Q: What is the target, and where does the binder sit?

A: It is a bacterial DUF4258 domain-containing protein, possibly just one domain. An 87-residue minibinder lies against an acidic helix and neighbouring loops. All structures and binding outcomes here are computed, not measured.

Q: The target sequence is MSFVQFPFQSQKLHWTDHAKMKMSFYGLSENRVKRVLRNPKRYEEGVLEKAVALMQPTSIKNREGKETWNQEIWVMILKAGGKTKVISVWRYPGVAPERSPVPKEILDELIEQEDEFLPEIA

The starting binder is NNSNPLNGSGFLKSPEGKALFAAGLRELRRRLRRLGPDADYKELRRDLFRSLRREMAARGVSQRAQSEFLQEFRREFRDEWEKVQQQ

Here is the predicted structure of the unmutated complex.
Amino acid sequence: MSFVQFPFQSQKLHWTDHAKMKMSFYGLSENRVKRVLRNPKRYEEGVLEKAVALMQPTSIKNREGKETWNQEIWVMILKAGGKTKVISVWRYPGVAPERSPVPKEILDELIEQEDEFLPEIA
Amino acid sequence: NNSNPLNGSGFLKSPEGKALFAAGLRELRRRLRRLGPDADYKELRRDLFRSLRREMAARGVSQRAQSEFLQEFRREFRDEWEKVQQQ
């Protein structure tokens, strides 16, 4: 069983140029991203090799004892060389599917950038 | 034996997964024969991998299983590309 390490120190995070562009596009600050990493409600390993996607909903509503929400903030990190790189972020309207949690467009972007993130597996 | 073949390495071993893998290799070889040693490794890999992920997504294969499939396919891709470079 694999577990995600949650980095809590900002000086140990590396932000790729792609992630910075996505943060600007989605209006997500470094502090907001760090909150997702510190306290995720869901995480997904294995969508990309050596990568983990972590999620926090923007708000949680309790309906008849069941939690619901209408938007999620996702952060994808890469575990390489003992360092944690933030390689993408996005907002998802609703609850992301269990079997395909990463939107097609986001996954396509990450595939294009894979050579720069993990050159040894490209 | 509770593994769902659409959720993990089971897809790669399933009849559907084996057929897609073989089809992917046939397409790879066809493109390499046409392009020859001048093939752009990164562009060819990105295009083919994107196509394979879309095929698997259309069949309901989980993104984790897609990644596991492509990890194996990358080995074959690299081998085939190297053969063309050595001709």

How are residues named?

A: Substitutions are always in the binder, and the residues they contact are the target's.

Q: Take asparagine 4 to glutamate, arginine 50 to isoleucine and arginine 78 to alanine. Arg50, in helix 2, pairs with Asp108 and Glu112; the others only graze the target. Where does this variant land relative to the start?

A: Above it in the predictions, becoming the running best. Ile50 packs against Asp108 and Ile111, while Glu4 and Ala78 make no lasting contact. Covering hydrophobic Ile111 may help.

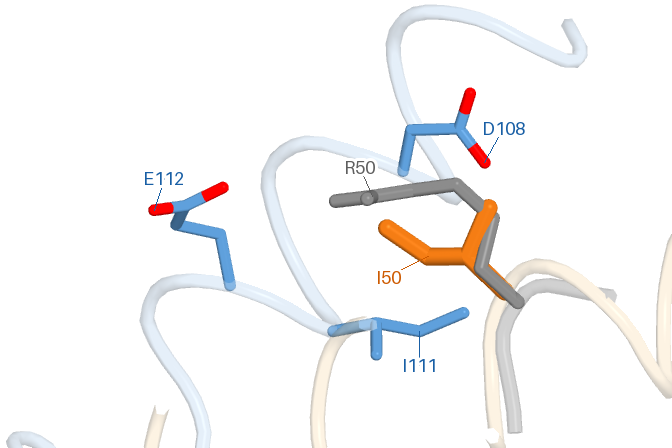
Arginine 50 to isoleucine beside Asp108, Ile111 and Glu112, with the old side chain gray, the new orange and target residues blue. In every panel, a dashed line is a polar contact in that particular model; the text follows the consensus of the predictions, so the two can differ.

Q: Arg54 pairs with Asp108, Val61 brushes Arg99, and Ser67 hydrogen-bonds to Gly46's backbone. Do arginine 54 to lysine, valine 61 to alanine and serine 67 to alanine weaken or strengthen the association?

A: They weaken it, as modelled. Lys54 loses contact and Ala67 rests on Val47, so missing polar bonds may be responsible.

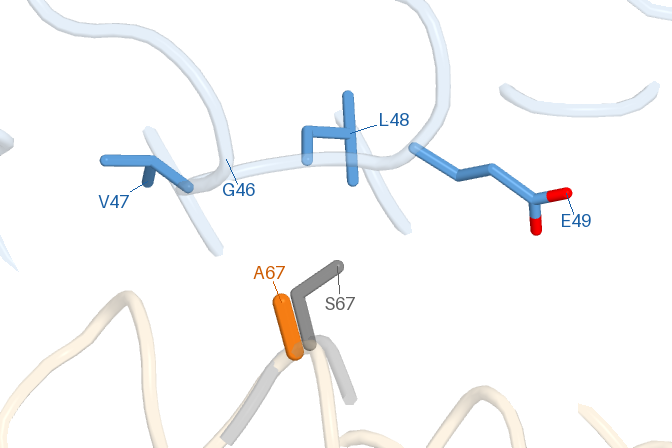
Serine 67 to alanine near Gly46 and Val47.

Q: Pro37 makes no steady contact, Ile50 touches Asp108 and Ile111, and Arg53 bonds to Val47's backbone. How do proline 37 to arginine, isoleucine 50 to arginine and arginine 53 to methionine look for binding?

A: Very poor; predicted binding deteriorates sharply. Arg50 regains Glu112. Met53 keeps its packing on Leu107 and Ile111 but cannot donate the hydrogen bond, a plausible cost.

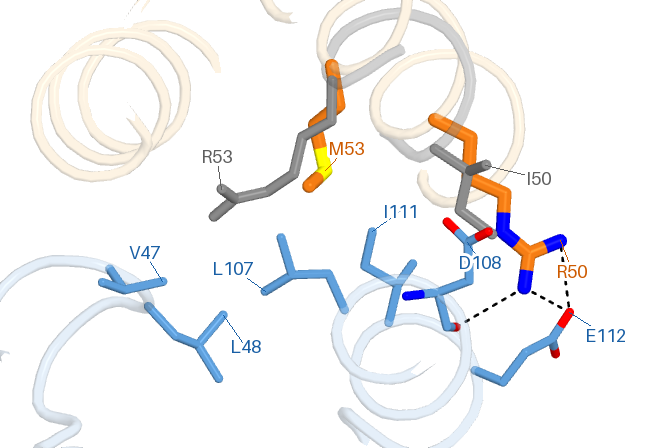
Isoleucine 50 to arginine and arginine 53 to methionine near Val47, Ile111 and Glu112.

Q: In helix 3, Gln63 bonds to the backbone of Arg99 and Val102, and Arg64 pairs with Glu44. Where do isoleucine 50 to tyrosine, glutamine 63 to tyrosine and arginine 64 to serine land?

A: Far below the running best, by prediction. Tyr50 shifts to Lys104, Tyr63 packs without those hydrogen bonds, and Ser64 loses contact. Packing apparently cannot replace these polar anchors.

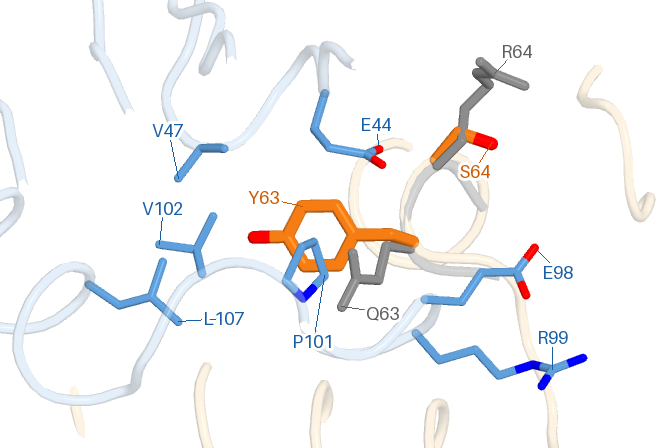
Glutamine 63 to tyrosine and arginine 64 to serine near Glu44 and Val102, with the old binder laid onto the new pose.

Q: Lys42 lies against Asp115, while Tyr41 and Phe49 barely reach the target. Do tyrosine 41 to phenylalanine, lysine 42 to glutamate and phenylalanine 49 to methionine weaken or strengthen binding?

A: They greatly weaken predicted binding. Phe41 and Met49 remain marginal, while Glu42 sits near Asp115, suggesting charge repulsion.

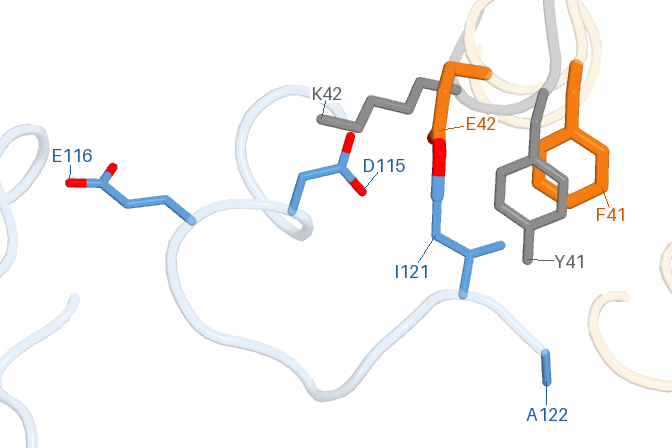
Lysine 42 to glutamate and tyrosine 41 to phenylalanine near Asp115 and Ala122.

Q: Leu6 grazes Arg99, Arg45 pairs with Glu114 and Asp115, and Arg54 with Asp108. How do leucine 6 to glutamine, arginine 45 to leucine and arginine 54 to glutamate look?

A: Expected binding falls steeply. Leu45 reaches Leu118 and Pro119, and Glu54 touches Lys104. An acid facing this acidic helix may be costly.

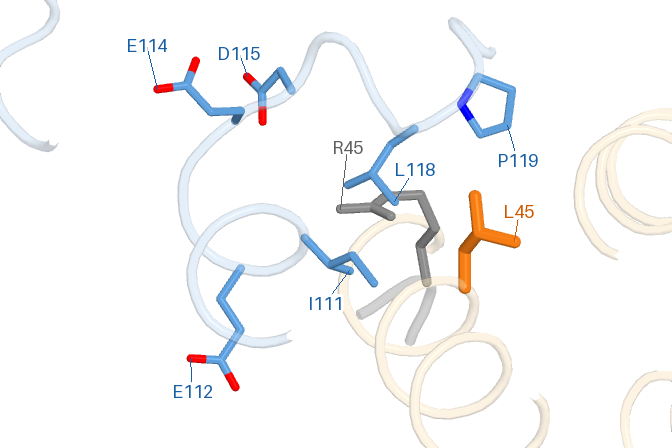
Arginine 45 to leucine near Asp115, Leu118 and Pro119.

Q: Where do leucine 6 to glutamate, tyrosine 41 to glycine and glutamine 66 to methionine land? The old residues only skim Arg99, Asp115 and Leu107, respectively.

A: Far lower in the predictions. None of the replacements holds a contact. That explains little, though glycine might destabilize helix 2.

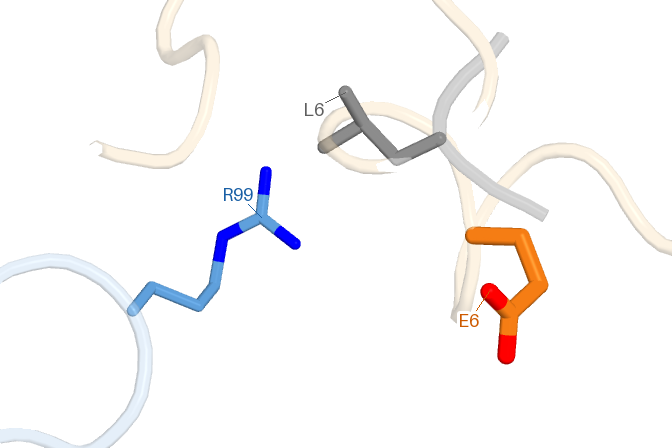
Leucine 6 to glutamate near Arg99.

Q: Arg46 rests on Glu112, Ile50 on Asp108 and Ile111, and Gln71 on Glu49. Do arginine 46 to lysine, isoleucine 50 to tyrosine and glutamine 71 to arginine weaken or strengthen the association?

A: They weaken it considerably, as computed. Lys46 pairs with Glu112, but Arg71 loses contact and Tyr50 again misses Ile111, perhaps being too bulky.

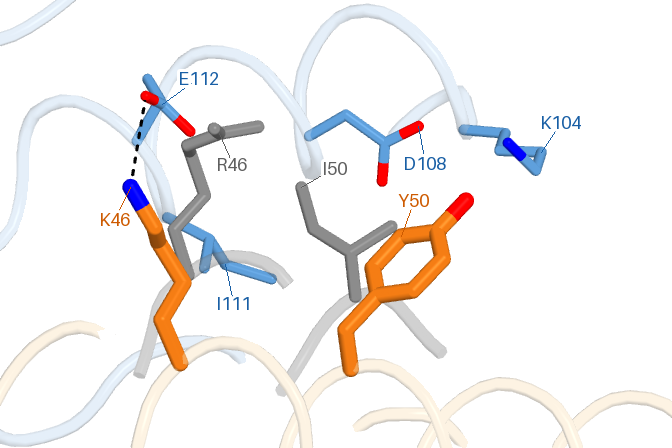
Isoleucine 50 to tyrosine and arginine 46 to lysine near Asp108, Ile111 and Glu112.

Q: Arg45 pairs with Glu114 and Asp115, Gly60 bonds through its backbone to Arg99, and Ala78 touches nothing steadily. How do arginine 45 to tyrosine, glycine 60 to aspartate and alanine 78 to isoleucine look?

A: Promising: predicted binding improves, making this the running best. Tyr45 packs against Ile111, Leu118 and Pro119, Ile78 against Pro119 and Ile121, and Asp60 keeps the backbone bond. The binder's Lys42 now pairs with Asp115. Burying the target's hydrophobic tail probably helps, though no substitution is isolated.

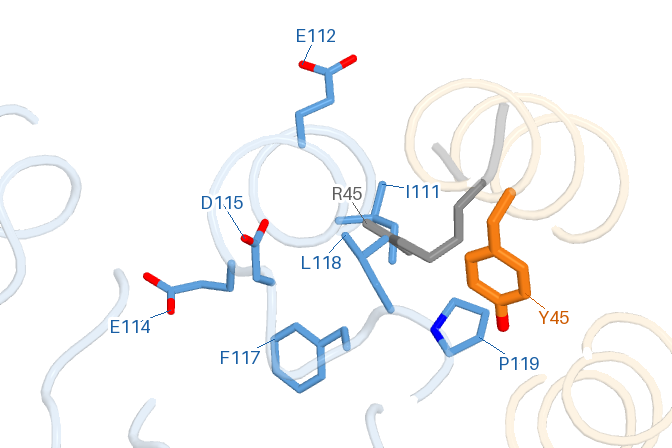
Arginine 45 to tyrosine near Ile111, Leu118 and Pro119.

Q: With those contacts in place and Gln63 bonded to Arg99 and Val102, where do tyrosine 45 to arginine, aspartate 60 to glycine and glutamine 63 to phenylalanine land?

A: Far below, and the predicted pose shifts. Arg45 pairs with Glu114 instead of covering the tail, and Phe63, like tyrosine earlier, loses the hydrogen bonds. Both probably contribute.

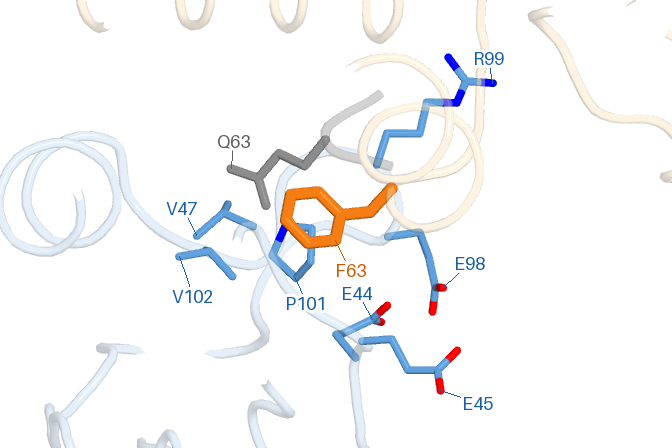
Glutamine 63 to phenylalanine near Val47, Arg99 and Val102.

Q: Arg46 now bonds to Ile111's backbone and Asp115, Arg54 touches Lys104, and Arg74 pairs with Glu49. Do arginine 46 to lysine, arginine 54 to asparagine and arginine 74 to glycine weaken or strengthen binding?

A: They weaken it drastically in the predictions, leaving no reliable pose. Losing positive charge against an acidic surface may matter.

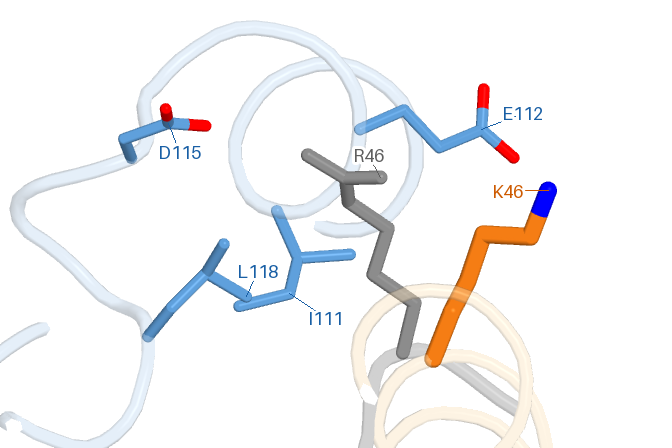
Arginine 46 to lysine near Ile111 and Asp115, laid onto the earlier design's pose.

Q: Asn2 is free, while Tyr45 and Arg46 both contact Ile111 and Leu118. How do asparagine 2 to leucine, tyrosine 45 to valine and arginine 46 to phenylalanine look?

A: Very poor for predicted binding, with the placement uncertain. Valine may lack reach, and phenylalanine cannot pair with Asp115.

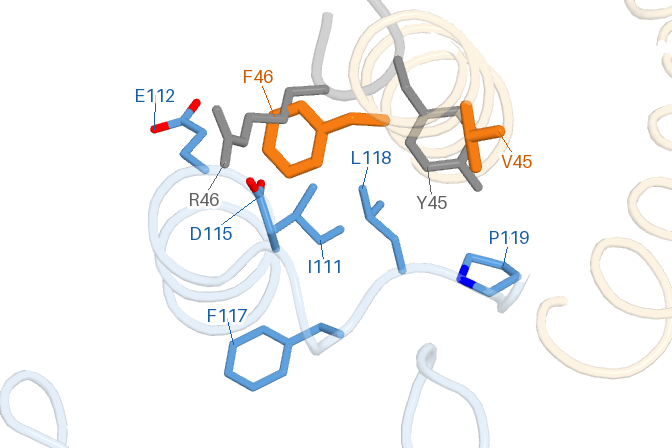
Arginine 46 to phenylalanine and tyrosine 45 to valine near Ile111, Asp115 and Leu118.

Q: Leu6 brushes Arg99, Tyr41 now packs against Ile121, and Arg64 pairs with Glu44. Where do leucine 6 to alanine, tyrosine 41 to lysine and arginine 64 to glutamate land?

A: Far lower by prediction, without a trustworthy pose. Glu64 could repel Glu44.

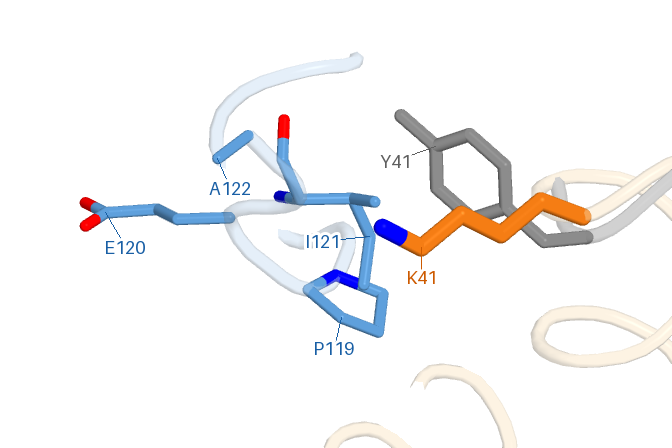
Tyrosine 41 to lysine near Ile121, laid onto the earlier design's pose.

Q: Phe77 and Ile78 both rest on Pro119, and Leu6 is peripheral. Do leucine 6 to methionine, phenylalanine 77 to isoleucine and isoleucine 78 to tryptophan weaken or strengthen the association?

A: They greatly weaken the modelled association. None makes steady contact, and the binder's Tyr41 and Trp81 release Ile121. Shape seems to matter as well as hydrophobicity.

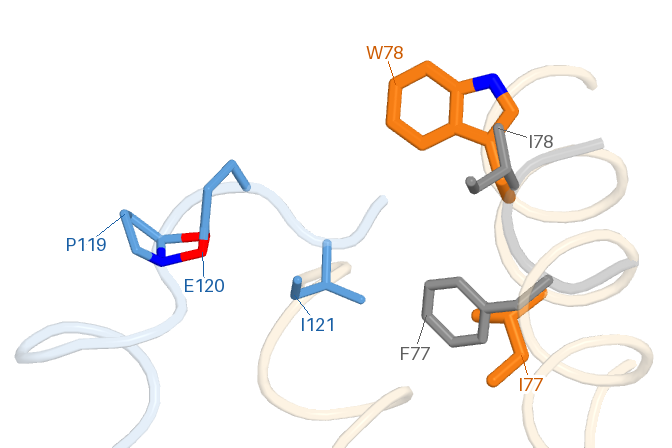
Isoleucine 78 to tryptophan and phenylalanine 77 to isoleucine near Pro119 and Ile121.

Q: Arg46 pairs with Asp115, Arg64 with Glu44, and Trp81 covers Ile121. How do arginine 46 to tyrosine, arginine 64 to tyrosine and tryptophan 81 to arginine look?

A: Expected binding drops sharply. Tyr64 packs broadly and hydrogen-bonds to Glu44, and Arg81 bonds to Glu120's backbone. These apparently cannot offset the lost salt bridges and tail packing.

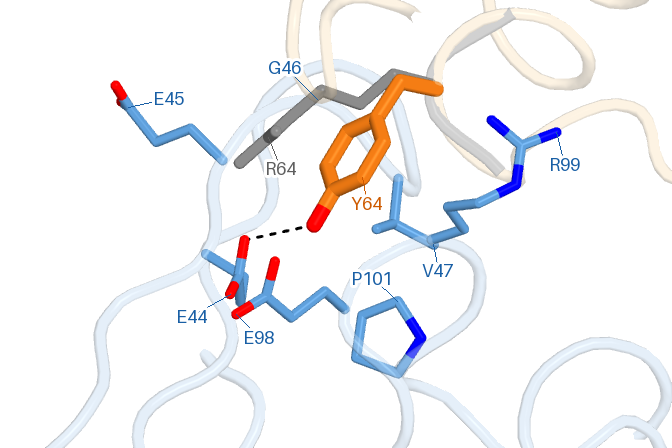
Arginine 64 to tyrosine near Glu44, Val47 and Pro101.

Q: Tyr45, Arg46 and Ile50 all touch Ile111. Where do tyrosine 45 to histidine, arginine 46 to isoleucine and isoleucine 50 to valine land?

A: Far below in the predictions, with no dependable pose. Smaller side chains may leave Ile111 exposed.

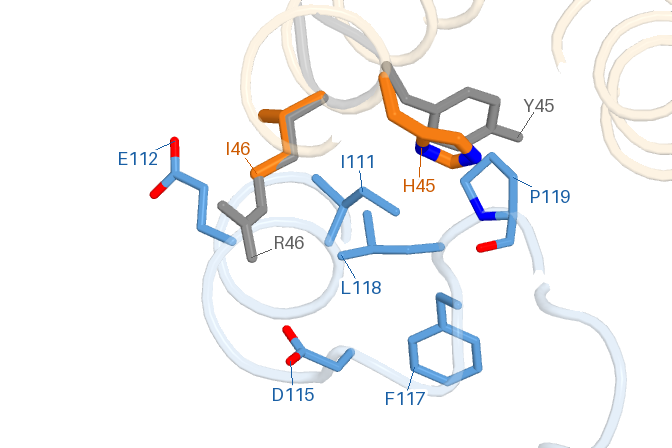
Arginine 46 to isoleucine and tyrosine 45 to histidine near Ile111 and Asp115, laid onto the earlier design's pose.

Q: Tyr41 touches Ile121, Asp60 bonds to Arg99, and Arg64 to Glu44. Do tyrosine 41 to arginine, aspartate 60 to tryptophan and arginine 64 to asparagine weaken or strengthen binding?

A: They weaken predicted binding severely. Arg41 gains hydrogen bonds to the tail's backbone, but Trp60 and Asn64 barely reach the target, which likely outweighs that.

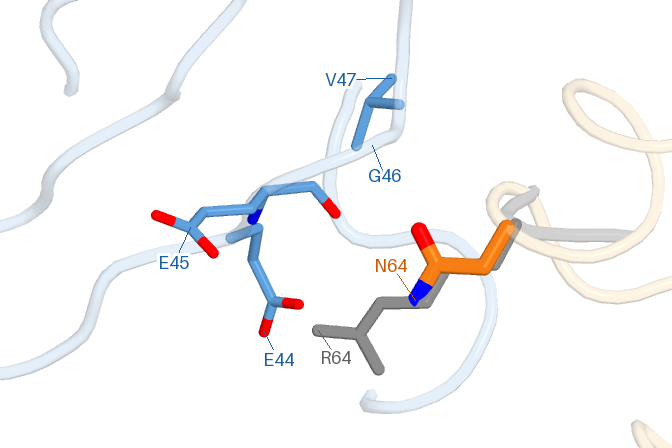
Arginine 64 to asparagine near Glu44 and Glu45.

Q: Which design is best overall?

A: The variant carrying Glu4, Tyr45, Ile50, Asp60 and Ile78, predicted to bind far better than the start, with a confidently modelled interface.

Its sequence is NNSEPLNGSGFLKSPEGKALFAAGLRELRRRLRRLGPDADYKELYRDLFISLRREMAARDVSQRAQSEFLQEFRREFIDEWEKVQQQ

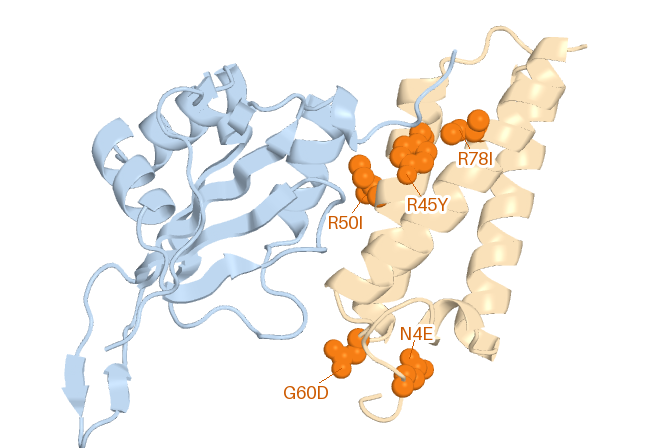
The final complex, with the target pale blue, the binder pale orange and side chains differing from the start as orange spheres.

Q: What does this target want from a binder?

A: The predictions favor hydrophobic cover for the target's Ile111, Leu118, Pro119 and Ile121, from the binder's Tyr41, Tyr45, Phe49, Ile50, Phe77, Ile78 and Trp81. Around that, they favor positive side chains at binder positions 42, 46, 64 and 74 facing target acids, and Arg53, Gln63 and Ser67 bonding to the target's backbone. Substitutions came in groups, so individual roles remain inferred. The predictions disfavor acids at 42, 54 or 64, aromatics at 50 or 63, and replacing Arg46.